Side-chain replacements in a minibinder modelled against YbeY

A phenylalanine on one of the target's helices stood out in a site otherwise rich in acidic residues and histidines. The target was the endoribonuclease YbeY from Actinomycetota, and the binder was a 64-residue miniprotein. All structures and binding effects described here were predicted by computation, and none is an experimental result.

Target sequence: MLVCIDNRSGEQLPEEELEELALFVLQDQDAPENLELSLSFVTADEIRQLNFDFRGKDAATDVLSFECDDLADAELNVLKPEVFLLGDIVIAPSIARQHALDFGSTLKQELFLIETHGILHLLGYDHLVDADAEAMEAQEDRLLAAWAQYLNKKADG

Starting binder sequence: MSEEEVAEIIKFLRKKYPEFVKRNPKLALGFVKFILDPKFEIVADYSQERQARRIKKLVEEYLK

Computed backbone of the complex, before any changes:
Amino acid sequence: MLVCIDNRSGEQLPEEELEELALFVLQDQDAPENLELSLSFVTADEIRQLNFDFRGKDAATDVLSFECDDLADAELNVLKPEVFLLGDIVIAPSIARQHALDFGSTLKQELFLIETHGILHLLGYDHLVDADAEAMEAQEDRLLAAWAQYLNKKADG
Amino acid sequence: MSEEEVAEIIKFLRKKYPEFVKRNPKLALGFVKFILDPKFEIVADYSQERQARRIKKLVEEYLK
Repeated sequence: MLVCIDNRSGEQLPEEELEELALFVLQDQDAPENLELSLSFVTADEIRQLNFDFRGKDAATDVLSFECDDLADAELNVLKPEVFLLGDIVIAPSIARQHALDFGSTLKQELFLIETHGILHLLGYDHLVDADAEAMEAQEDRLLAAWAQYLNKKADG
Repeated sequence: MSEEEVAEIIKFLRKKYPEFVKRNPKLALGFVKFILDPKFEIVADYSQERQARRIKKLVEEYLK
């Protein structure tokens, strides 16, 4: 599994932790070993433009995800492709920072949340109805709690 | 729906999340409407939608 980070936000970010979180989530979800994922960190202006261009919404947002290869099609073709391109996750750290201030969390907590969400969404989770949203949020909560424990063990050790 | 319930939820939000209400008054009102009617669609990004569901539970405990 390969996770590629492109930080175009102009901000210093914990890129090693963000890459490690992505691998942590993908391993937990039993993602195929030939999977690739792109994480892009961008300005609020760039994500606003992407949101308009691809979703028809002229507004900044914290995270967008863009599916590349369909996992269902990949299962039929798993024996064929050398690399499975899961997709692109685009995150605006400045928007995440605003949310952290609004709700009393930290930038890291917001980034970990929205990255985890983006990955689960590309893996086929959705939240269009309340039951699916609750299931997806439960997975996010479980993963983030396990991630926090993992980070604490690293710091101690 | 009732003006009393709206006022109590607004009061809760101003006390617990003053920066949110100050920066996003229209969205904060959307949260109030969503808490009172979960079929109300908020215009929000993912982190904000998730917070609306969490805050709904907190408000329900507060008003109990």

In the starting model, that phenylalanine, F103, lay against binder residues Y17, F20, F31 and Q51. The binder's fourth helix and the loop before it reached from the target's T61 and D62, past H99, to an acidic patch of E137, E140 and D141. Each mutant was compared with the parent sequence, meaning the best design up to that point. All replacements were made in the binder.

F20R + R23H + R50L ranked worse than the parent sequence. It had no reliable docked model, so its contacts were unknown. In the parent, F20 had rested on the target's D102 and F103, while R23 formed a salt bridge to D102 and R50 to E140 and D141. Any of these could have been missed.

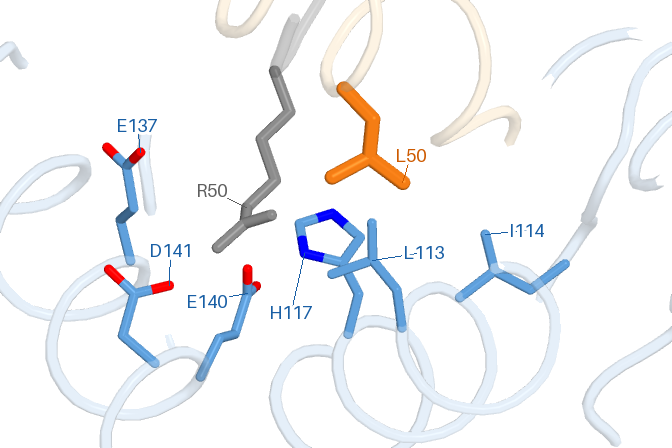
R50L near target L113, E137, E140 and D141, with the old side chain in gray, the new one in orange and target residues in blue. The close-ups each come from a single predicted structure, whose polar contacts are dashed; the text counts only contacts that most of the models share.

F20L + N24V was predicted to bind far worse, and its placement was uncertain. Leucine removed the second-helix ring that met the target's F103, and valine could not reproduce the hydrogen bond from loop residue N24 to target D102. The two effects were not separated.

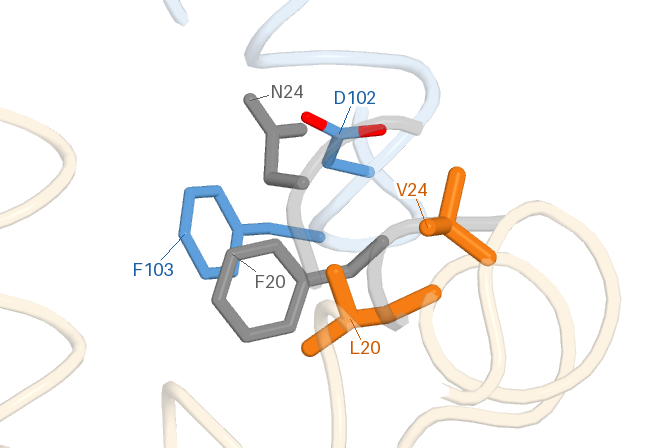
F20L and N24V beside target D102 and F103.

R23L + D45Y was far inferior by the score and could not be docked with confidence. Leucine had no charge to offer the target's D102. Loop residue D45 had sat against target T61 and D62 and hydrogen-bonded to H99, in a space that may have been too small for tyrosine.

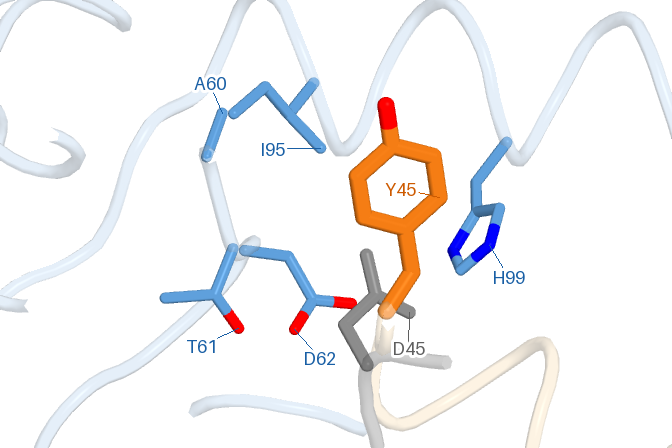
D45Y near target T61, D62 and H99.

E19L + D45E + S47P ranked worse, again without a dependable model. Binder E19 had only grazed the target's L101 and D102, and glutamate at 45 retained a negative charge close to target D62. Proline at 47 lacked both the hydroxyl that had bonded to target E110 and a backbone NH, which may have disrupted the main-chain bond to D62.

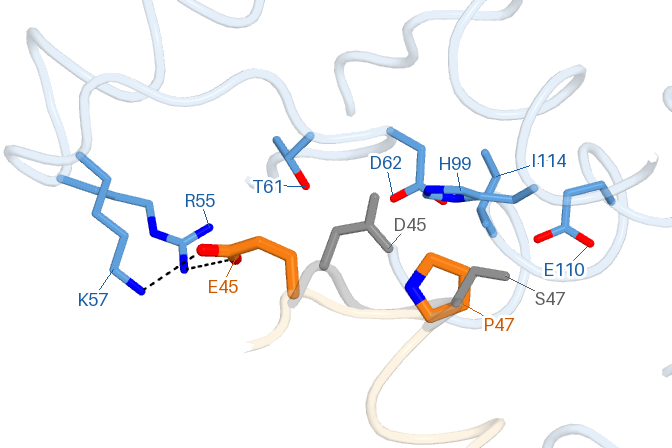
S47P and D45E near target D62, H99 and E110.

R50Y was predicted to stabilize the complex and became the parent sequence. The tyrosine, on the fourth helix, gave up the arginine's salt bridges to target E140 and D141, but packed against L113, E137 and D141 and hydrogen-bonded to D141. Binder Y46 also gained contact with L113, and D45 a hydrogen bond to target T61. A ring with a polar tip apparently suited this boundary between hydrophobic and acidic surface better than a flexible cation did.

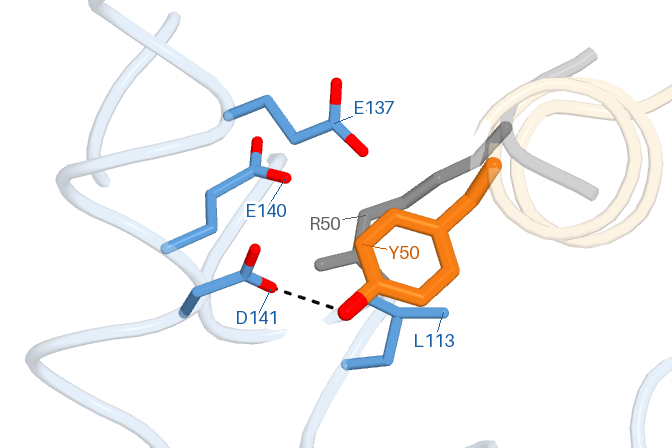
R50Y among target L113, E137, E140 and D141.

R23K + Y46W ranked far worse, and no trustworthy arrangement emerged. Lysine preserved the charge facing target D102. Y46, early in the fourth helix, had fitted against the target's L113, H117 and E140 and hydrogen-bonded to E140. Tryptophan, larger and lacking the hydroxyl, was the more suspect replacement, although it was not tested alone.

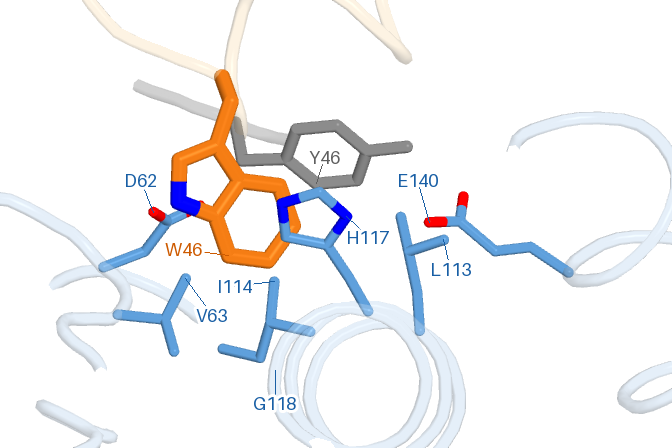
Y46W laid onto the earlier design's pose, near target L113, H117 and E140.

Y17F + D45N + Y46N was predicted to bind far worse and yielded no credible complex. Loop residue 17 kept a ring of the kind that had met target F103, and residue 45 stayed small and polar. Asparagine at 46 was probably too short to cover the target's L113 and H117 and reach E140.

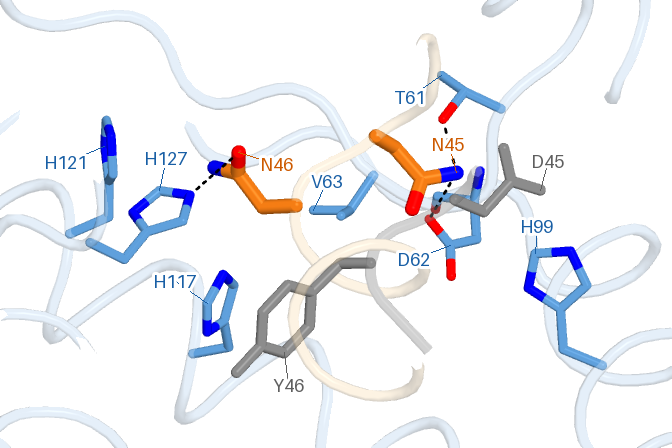
D45N and Y46N near target T61, D62, H99 and H117.

V43E + D45T was superior by the score, and both replacements were carried forward. Loop position 43 had no lasting contact with the target before or after. T45 packed against target T61, D62 and H99 and kept the hydrogen bond to H99, though not that to T61, while binder Y50 lost contact with target E137. Removing a negative charge beside D62 plausibly helped, but a contribution from E43 could not be excluded.

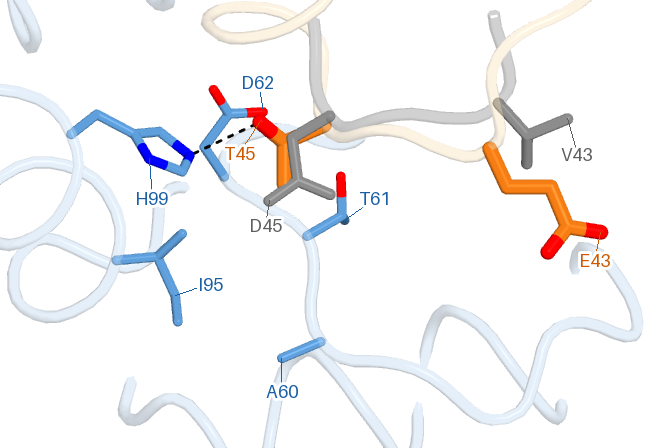
D45T and V43E, shown with target T61, D62 and H99.

R23H on its own ranked worse. On the second helix, the salt bridge to target D102 gave way to a hydrogen bond. Histidine is shorter than arginine and mostly uncharged, so it was probably a poorer partner for the carboxylate in this setting.

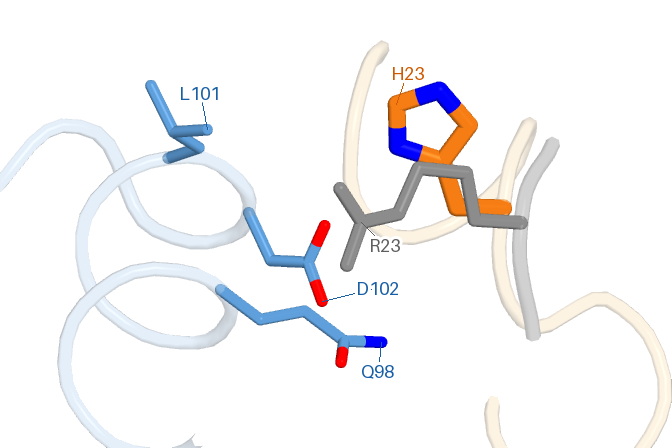
R23H near target Q98, L101 and D102.

E19N + A44F + S47L ranked about level with the parent sequence, which was retained. Neither N19 nor F44 engaged the target steadily. L47 kept the backbone bond to target D62 and traded the hydrogen bond to E110 for wider packing that included A96, L113 and I114. Binder T45 switched its hydrogen bond from target H99 to D62, and binder N24 lost its bond to D102. Gains and losses may have cancelled.

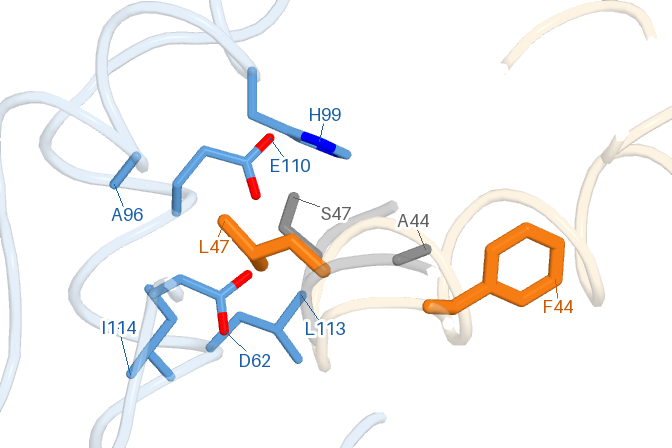
S47L and A44F, shown with target D62, H99, E110, L113 and I114.

Q48D + Q51M was predicted to destabilize the complex severely. On the fourth helix, M51 still lay against target F103, and D48 hydrogen-bonded to H99 where glutamine had packed against it. However, binder T45 lost its hold on H99, and the hydrogen bond from binder S47 moved from target E110 to D62. Aspartate may have disturbed this network while adding negative charge near an acidic surface, but methionine could have shared the cost.

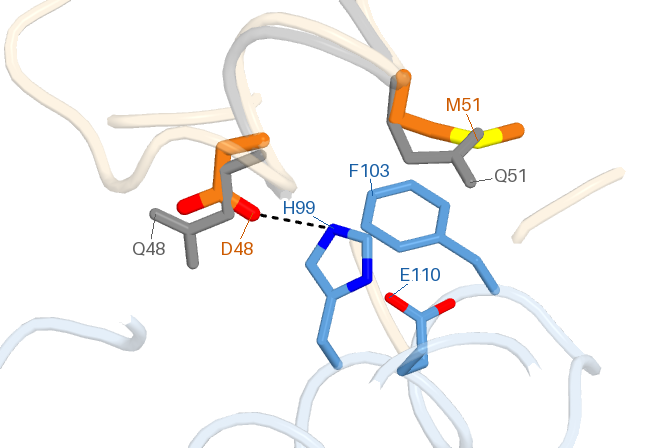
Q48D and Q51M near target H99, F103 and E110.

Y17F + R23F was inferior by the score. F17 met the target's F103 as tyrosine had, whereas F23 made no steady contact. The lost salt bridge to target D102 was the likelier cause, and extra packing by binder Q48 and Y50 evidently did not compensate.

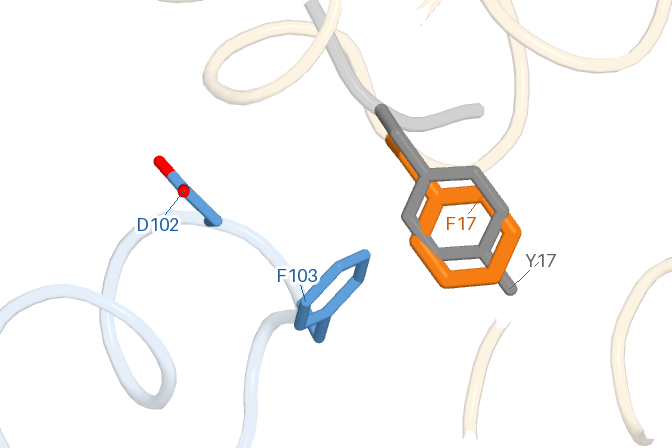
Y17F beside target D102 and F103.

R23E + Y46W + Y50E ranked far worse, with no well-defined binding mode. It introduced carboxylates where the binder had faced target D102 and D141, which would be expected to repel them. It also removed both tyrosines that had packed on target L113, so several explanations were open.

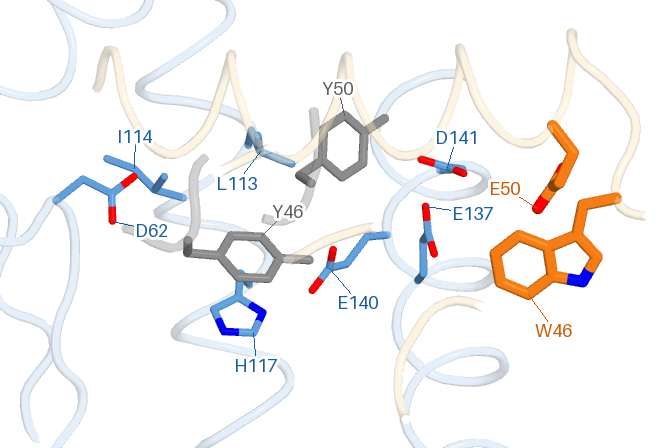
Y46W and Y50E laid onto the earlier design's pose, near target L113, H117, E140 and D141.

With T45V alone, the binder was predicted to bind far worse, and its position on the target became uncertain. Valine has nearly the shape of threonine but carries a methyl in place of the hydroxyl. The polar group that had bonded to target H99 therefore appeared to matter, and filling the space beside T61 and D62 was not enough.

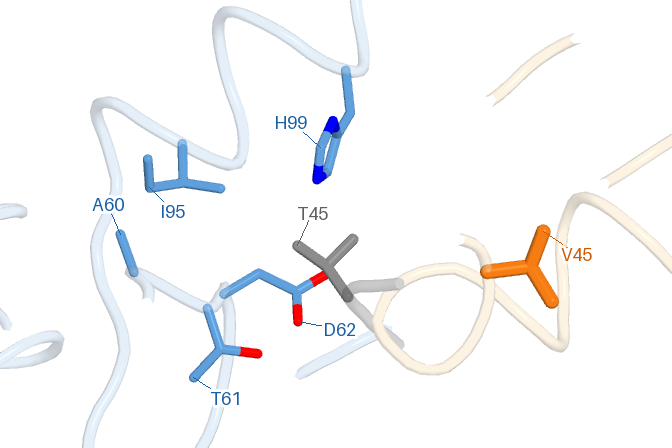
T45V laid onto the earlier design's pose, near target T61, D62 and H99.

L63M left the ranking essentially unchanged and was not kept. Neither side chain at this C-terminal position touched the target consistently. The model gained a main-chain hydrogen bond between binder F20 and target D102, and contact between binder Y50 and target E137, without evident benefit.

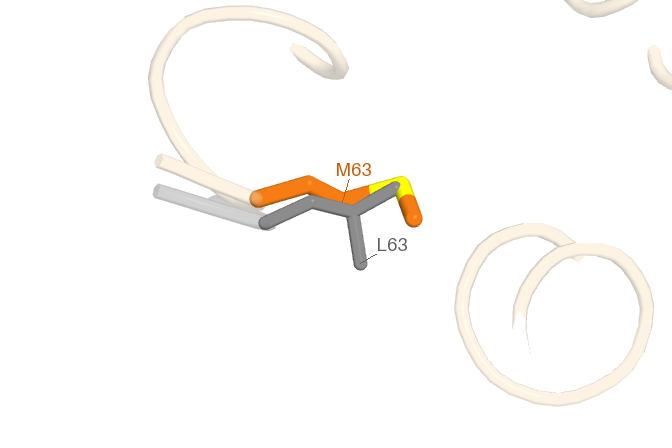
L63M, with no target residue close enough to be drawn.

E19N + R23N + R54E ranked better and became the parent sequence. N19 hydrogen-bonded to the backbone of target L101 and packed on D102, while N23 exchanged the salt bridge to D102 for a hydrogen bond. The main-chain bond from binder F20 to D102 appeared, as did packing of binder Q48 on target F103 and Y50 on E137. Short amides may together have seated the second helix better, although no single replacement could be credited. E54, where arginine had made no steady contact, lay near the like charges of target E137 and D141, so its contacts did not explain the gain.

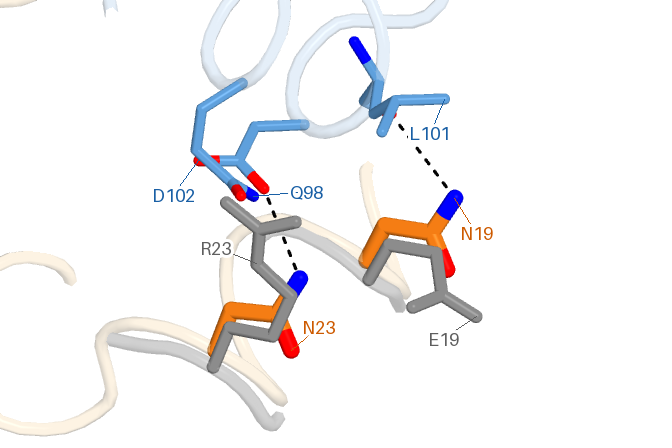
R23N and E19N near target Q98, L101 and D102.

T45F + R53H was far inferior by the score, and its docking was unreliable. Phenylalanine put a bulky nonpolar ring where threonine had bonded to target H99, consistent with the cost of T45V. Histidine was also unlikely to sustain the salt bridge from R53, on the fourth helix, to target E137.

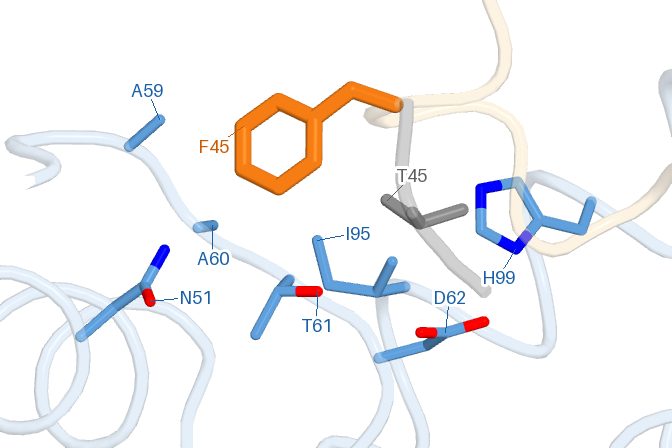
T45F laid onto the earlier design's pose, near target T61, D62 and H99.

The best design overall carried E19N + R23N + V43E + D45T + R50Y + R54E. It ranked far better than the starting binder, and its interface was predicted with confidence.

Final binder sequence: MSEEEVAEIIKFLRKKYPNFVKNNPKLALGFVKFILDPKFEIEATYSQEYQAREIKKLVEEYLK

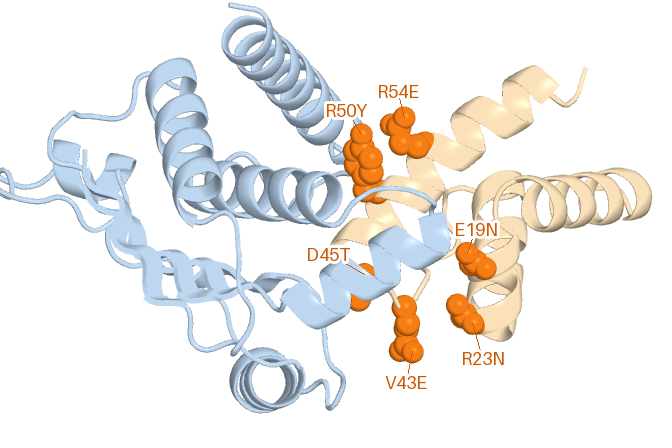
The final complex, with the target in pale blue, the binder in pale orange and side chains that differ from the start as orange spheres.

The predictions favored an interface carried by binder residues 45 to 53, supported by aromatic residues 17, 20 and 31 around the target's F103. The clearest preferences were for a small polar side chain at 45, with threonine bonding to target H99, and for tyrosine at 50, spanning target L113 and D141. On evidence from combined replacements, they also favored tyrosine at 46 against target H117 and E140, glutamines at 48 and 51, and a backbone at 47 free to bond to target D62. The target's L101 and D102 were best met by hydrogen-bond donors, with asparagines at binder positions 19, 23 and 24, and its E137 paired with binder R53 and K57. The models argued against nonpolar or bulky residues at 45, histidine or hydrophobic residues at 23, and, less certainly, tryptophan or asparagine at 46, proline at 47 and acidic side chains at 23, 48 or 50.